Substitutions in a nanobody designed against an antibiotic biosynthesis monooxygenase

The target is an antibiotic biosynthesis monooxygenase from Alphaproteobacteria, possibly a single domain of it: MTHTFFNIITLPEGDDTEALKAWAAVGDWMEQQPGFLGSTLYRNRRQPNTLINKGRYETEDSFMASVKNPEFQRLSQVLTDLGVERLAGLYDEIKSFGAGGN

The starting nanobody, numbered sequentially along its chain: QVQLVESGGGLVQAGGSLRLSCAASGSTSGIQLMGWYRQAPGKQREVVATSTSEGIARYADSVKGRFTISRDNDKNTVDLQMNNLKPEDTADYYCRALENIFFGSTAVYWGQGTQVTVSS

Structure prediction before any mutation:
Amino acid sequence: MTHTFFNIITLPEGDDTEALKAWAAVGDWMEQQPGFLGSTLYRNRRQPNTLINKGRYETEDSFMASVKNPEFQRLSQVLTDLGVERLAGLYDEIKSFGAGGN
Amino acid sequence: QVQLVESGGGLVQAGGSLRLSCAASGSTSGIQLMGWYRQAPGKQREVVATSTSEGIARYADSVKGRFTISRDNDKNTVDLQMNNLKPEDTADYYCRALENIFFGSTAVYWGQGTQVTVSS
Repeated sequence: MTHTFFNIITLPEGDDTEALKAWAAVGDWMEQQPGFLGSTLYRNRRQPNTLINKGRYETEDSFMASVKNPEFQRLSQVLTDLGVERLAGLYDEIKSFGAGGN
Repeated sequence: QVQLVESGGGLVQAGGSLRLSCAASGSTSGIQLMGWYRQAPGKQREVVATSTSEGIARYADSVKGRFTISRDNDKNTVDLQMNNLKPEDTADYYCRALENIFFGSTAVYWGQGTQVTVSS
């Protein structure tokens, strides 16, 4: 079935230019990985240092191969050195609700 | 699990100096970023200084030139030397550590805090 991941991201206070560049480097690398199906980064309107990245992988194995890759680990260390907090994982759908025509 | 214990806070006159110390214990081998934060009454907690495991320091603009962060990876300590203290430096000071964990997540650890009061 669909392998959806979420990363809940807290940026350091103040100028987040370096943090967003470091995040973009992760995204650029991930775009090249087998089994990656894309992602979209969202900013919380009322808490602008809180972001959510939603993405998909073909298989759990493709997700695991990416997050265990030494380059991903290196890119993650750059984020952590900038103070970027992350809560990431694969999520299962529990329930969905439609709006009239879903 | 990581525990952080701060020490060195106290009362000091403006222009004076204090040295804060933070010791990390437990499963410390994965700690990557360490730093000091502060929270003054009625304000949000803010970063003061951080140090990477390679010793790269970053400082808030308000403390540059007055505060120095230093880190000892063998002892798992991070110290903050605070010189030329001002009344606006009065706050609770907190030690914080970040560790990379599985799936690209981070673990965040906070100390209990140590009070610094700078009298005018």

All structures and binding changes here are computer predictions, not measurements.

What do N100L and A107V do in the binder's CDR3? N100 hydrogen-bonds to target T80 and R86, while A107 has no steady contact.

Prediction: The variant is expected to be a stronger binder and becomes the working design. L100 packs against target S76 and Q77, V107 stays unengaged, and binder E54 no longer sits near the like-charged target D81. Packing on the helix and reduced repulsion may outweigh the lost bonds, though neither substitution is isolated.

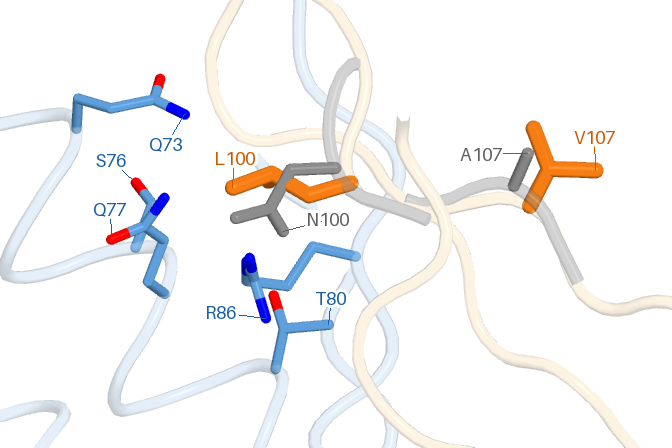
N100L and A107V with target Q73, S76, Q77, T80 and R86, showing old side chains in gray, new ones in orange and target residues in blue. Each close-up shows one of several predicted models, with close polar atoms joined by dashes; the discussion ignores those that don't recur across predictions.

What about R96K? This CDR3 arginine forms a salt bridge with target E85.

Prediction: Lysine is expected to enhance affinity and is carried forward. The bridge persists, and binder L98 now also packs on E85, perhaps because the slimmer cation leaves it room.

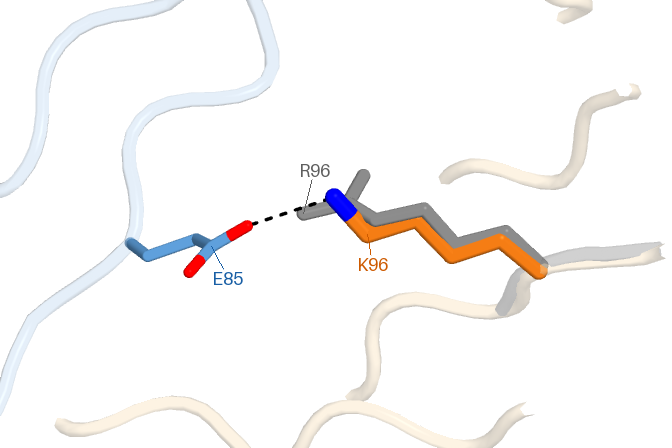
R96K with target E85.

How do K96R and V108S fare together? Binder K96 pairs with target E85, and V108 packs against that same residue.

Prediction: The pair is expected to hurt. R96 keeps the bridge and bonds to the backbone of target G83, while S108 hydrogen-bonds to E85. However, binder L98 leaves E85 and L100 leaves the helix, so the new polar contacts apparently cannot replace that packing.

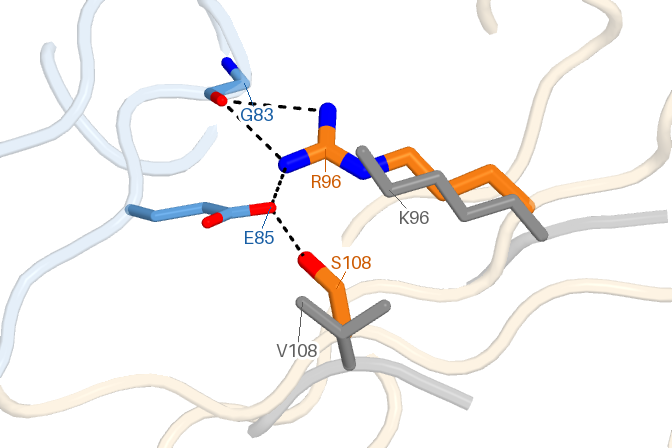
K96R and V108S with target G83 and E85.

What happens with Q32N and S105N? Q32 in CDR1 rests on target T80, and S105 in CDR3 hydrogen-bonds to the backbone of target A88.

Prediction: Affinity is expected to stay about the same, so neither is kept. Both contacts survive, and N105 adds packing on target L87 and A88, without an evident net benefit.

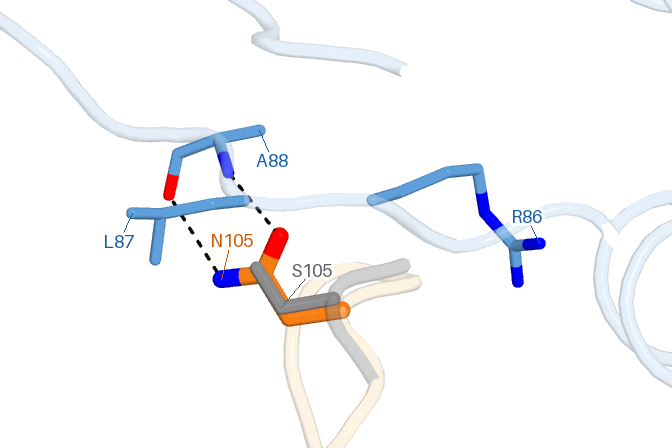
S105N with target R86, L87 and A88.

Does G30S matter? This CDR1 glycine has no steady contact with the target.

Prediction: Little change is expected, and the working design stands. Serine makes no lasting contact either, which probably explains the indifference.

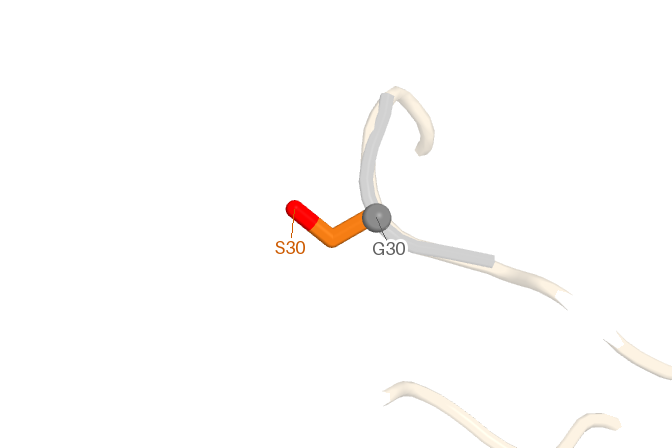
G30S, with no target residue close enough to be drawn.

What does R58H do in CDR2? The arginine forms a salt bridge with target E18.

Prediction: This variant is expected to be a weaker binder. Histidine, shorter and mostly neutral, loses touch with the target, suggesting that E18 needs a long, positive partner.

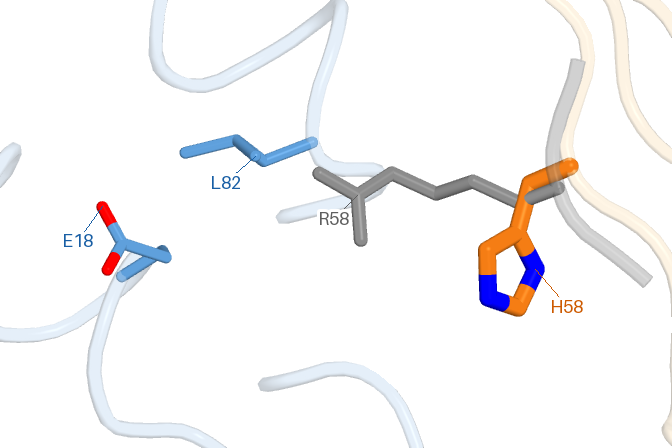
R58H with target E18 and L82.

What if Q32N is combined with K96R? Binder Q32 touches target T80, and K96 bridges to target E85.

Prediction: The result is a predicted loss. Both contacts remain, but binder L98 again loses its packing on E85. Arginine is the likelier cause, since it also trails lysine when that is the only difference.

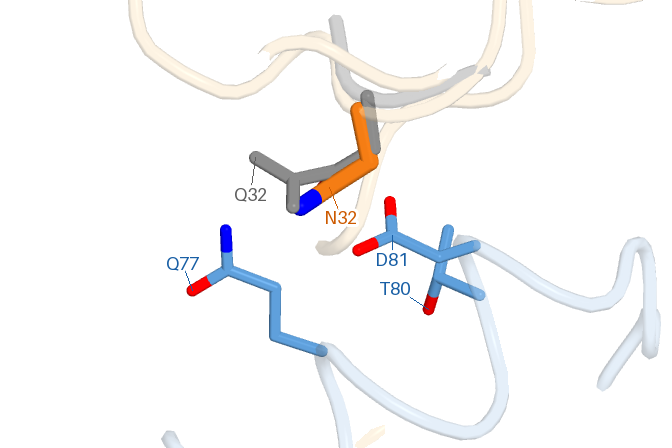
Q32N with target Q77, T80 and D81.

How does F102A with S105N compare? Binder F102 has no steady contact, while S105 bonds to the backbone of target A88.

Prediction: This is a predicted gain, and both substitutions join the working design. N105 keeps the bond and packs on target L87 and A88, A102 makes no contact, and binder F103 gains target K68. Removing a bulky ring may let the loop settle, but S105N made little difference alongside Q32N, and neither change is tested alone.

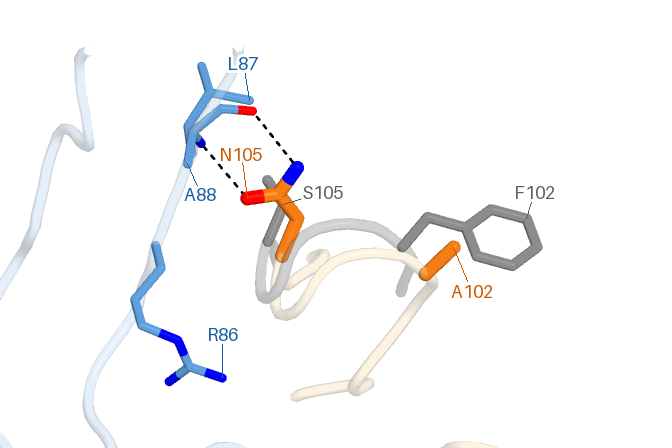
S105N and F102A with target R86, L87 and A88.

What comes of F103Y and N105Q? Binder F103 lies against target M64, V67 and K68, while N105 touches L87 and bonds to A88.

Prediction: The variant is expected to be a much weaker binder. Y103 retains the same neighbors, and Q105 keeps A88 but loses L87. The longer amide may fit the strand poorly, though these modest contact changes do not explain so large a drop.

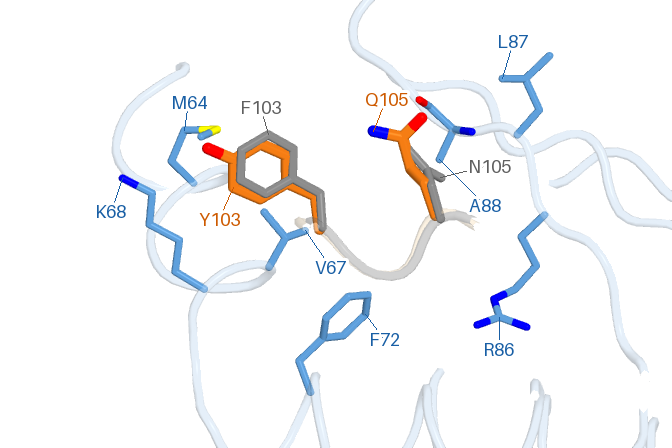
F103Y and N105Q with target M64, V67, K68, F72, R86, L87 and A88.

What about T52I with N105Q? T52 in CDR2 packs on target D81, and N105 sits against target L87 and A88.

Prediction: Together they are expected to reduce affinity sharply. The complex cannot be modelled reliably, so there are no new contacts to read. N105Q is shared with the previous variant, which makes it a suspect without clearing T52I.

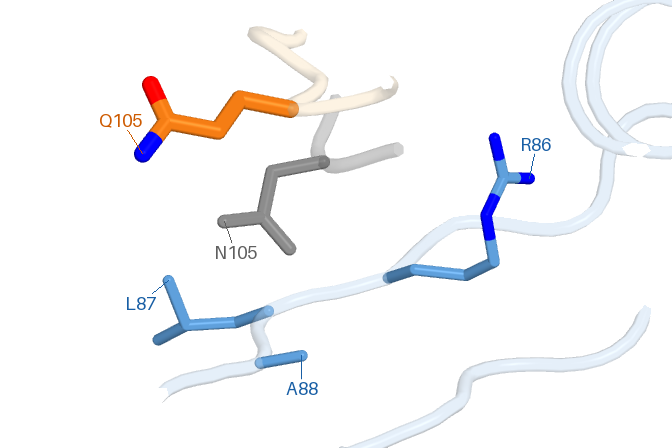
N105Q laid onto the working design's pose, with target R86, L87 and A88.

What does G104Y do? This CDR3 glycine makes a backbone hydrogen bond to target R86.

Prediction: Tyrosine is expected to hurt. Its ring reaches target F5, F63, V67, F72 and A88, but the R86 bond disappears, and binder L98 and L100 lose their packing on E85 and on S76 and Q77, respectively. The bulk probably pushes the loop out of place.

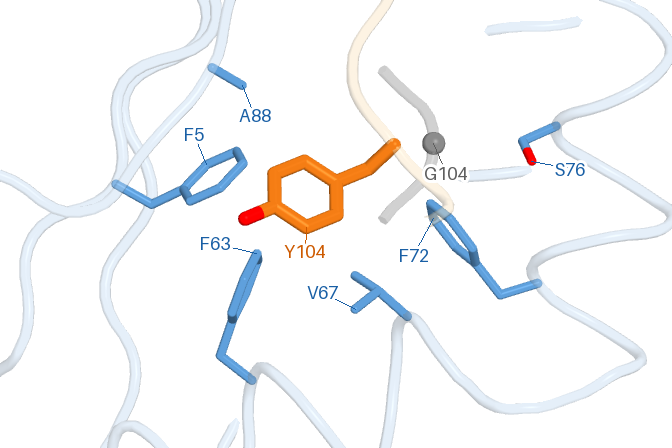
G104Y with target F5, F63, V67, F72, S76 and A88.

How do L98F and V108T fare? Binder L98 packs on target T80, G83 and E85, and V108 also rests on E85.

Prediction: A large loss is predicted. F98 keeps those partners and adds target V84, while T108 only grazes E85. A more polar side chain at 108 or crowding by the ring could contribute, but the contacts hardly account for the size of the loss.

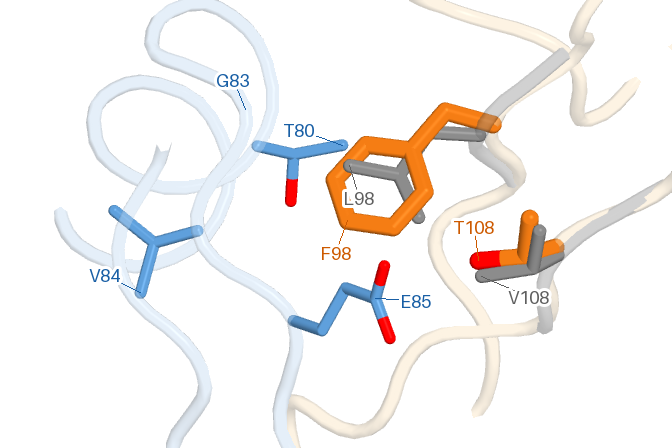
L98F and V108T with target T80, G83, V84 and E85.

What follows from R58L and N105G? Binder R58 pairs with target E18, and N105 engages target L87 and A88.

Prediction: This variant is expected to be a far weaker binder, and no dependable binding arrangement emerges. Leucine cannot form the salt bridge and glycine has no side chain to offer the strand, so two anchors are plausibly removed at once.

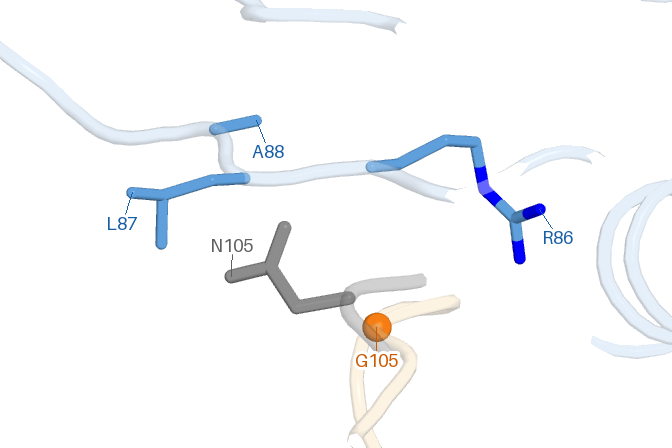
N105G laid onto the working design's pose, with target R86, L87 and A88.

What about Q32T with N105F? Binder Q32 touches target T80, while N105 hydrogen-bonds to the backbone of target A88.

Prediction: The pair is expected to hurt badly, and the nanobody's placement is uncertain. Phenylalanine cannot supply a side-chain hydrogen bond and may be too large here, although Q32T could share the responsibility.

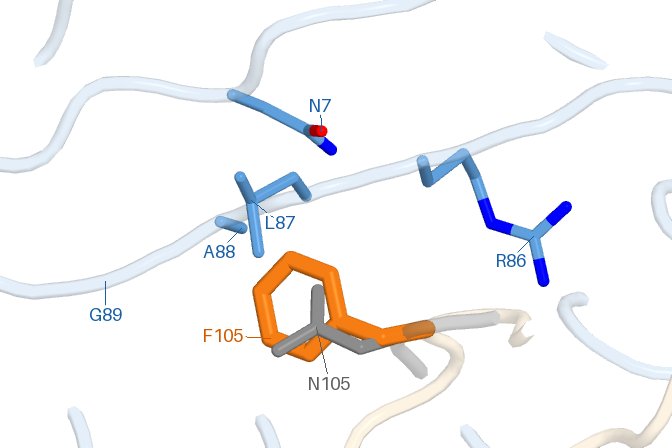
N105F laid onto the working design's pose, with target N7, R86, L87, A88 and G89.

How does Q32E combine with L98F? Both original binder residues pack on target T80, and L98 also touches G83 and E85.

Prediction: The combination is expected to reduce affinity. E32 hydrogen-bonds to target Q77 but brings a negative charge near target D81, and F98 loses T80. Repulsion and a poorly fitting ring are both plausible causes.

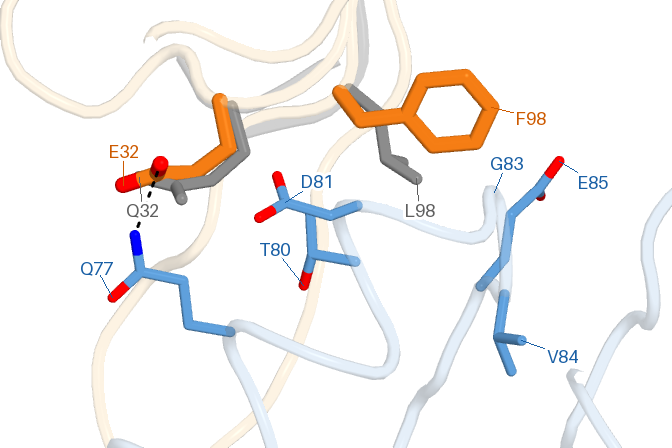
L98F and Q32E with target Q77, T80, D81, G83, V84 and E85.

What do F103M and T106S do? Binder F103 covers target M64, V67 and K68, while T106 packs on E85 and hydrogen-bonds to the backbone of R86.

Prediction: A loss is predicted. S106 preserves the R86 bonds but no longer packs on E85, and M103 gives up K68. Each substitution trims the contact surface, which probably explains the decline.

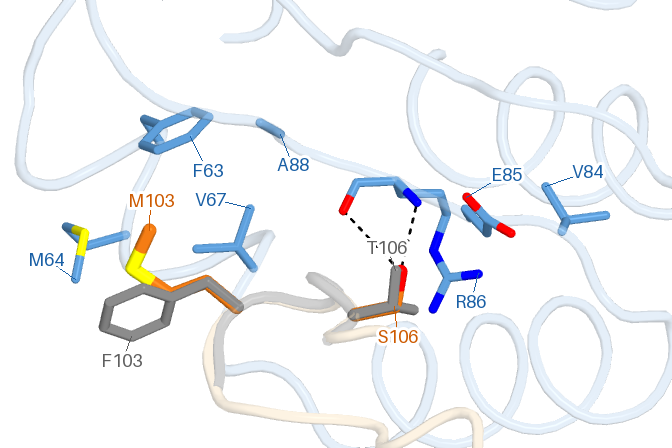
F103M and T106S with target F63, M64, V67, V84, E85, R86 and A88.

How does G104F compare? The binder's glycine contacts target R86 through a backbone hydrogen bond.

Prediction: Phenylalanine is expected to make a weaker binder. It keeps that bond and packs on target F63, V67, F72 and A88, yet binder L98 and L100 lose the same contacts as with tyrosine. This points to displacement by the ring as the shared problem.

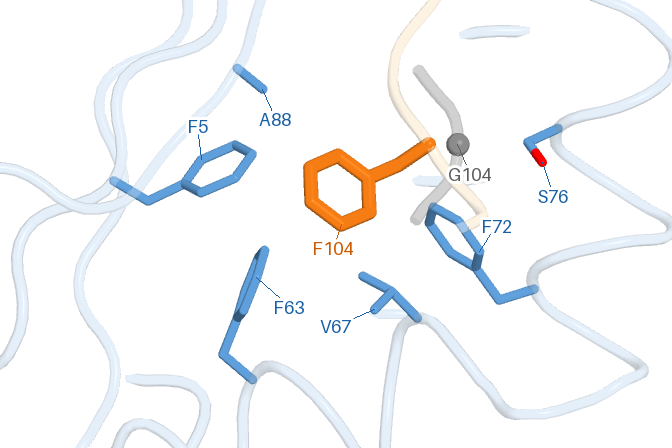
G104F with target F5, F63, V67, F72, S76 and A88.

The best design overall carries R96K, N100L, F102A, S105N and A107V. It is expected to be a much stronger binder than the starting nanobody, and its interface is modelled with confidence: QVQLVESGGGLVQAGGSLRLSCAASGSTSGIQLMGWYRQAPGKQREVVATSTSEGIARYADSVKGRFTISRDNDKNTVDLQMNNLKPEDTADYYCKALELIAFGNTVVYWGQGTQVTVSS

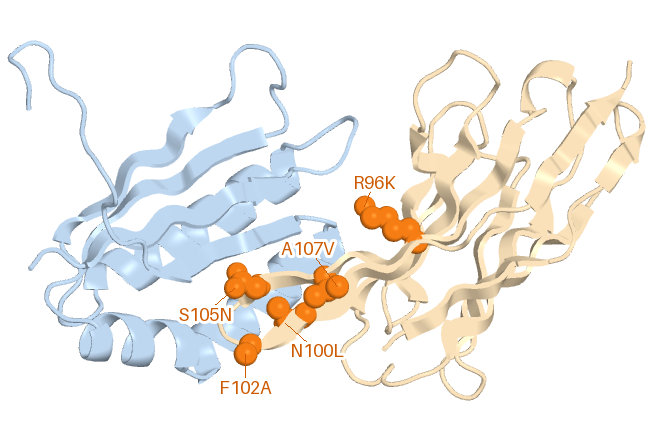
The whole final complex, with the target in pale blue, the binder in pale orange and the side chains that differ from the start as orange spheres.

Against this target, the predictions favor a CDR3 that hydrogen-bonds along the strand from E85 to A88 while packing against the neighboring helices. On the binder, that means glycine at 104 and threonine at 106 bonding to target R86, and a compact polar residue at 105 bonding to target A88. Asparagine at 105 does best when accompanied by alanine at 102.

The predictions also favor positive partners for the target's glutamates: binder R58 for E18, and lysine over arginine at binder position 96 for E85. Hydrophobic packing comes from binder L98 and V108 around target E85, L100 on S76 and Q77, and F103 on M64, V67 and K68. At the edges, binder Q32, T52 and framework V47 touch target T80, D81 and E13, respectively.

The clearest things to avoid, according to the predictions, are an aromatic ring at binder position 104 and loss of the charge at 58. Paired substitutions suggest, less firmly, avoiding glutamine, glycine or phenylalanine at 105, phenylalanine at 98, polar residues at 108 and negative charge near target D81. A new contact is not expected to help when it displaces packing that the loop already makes.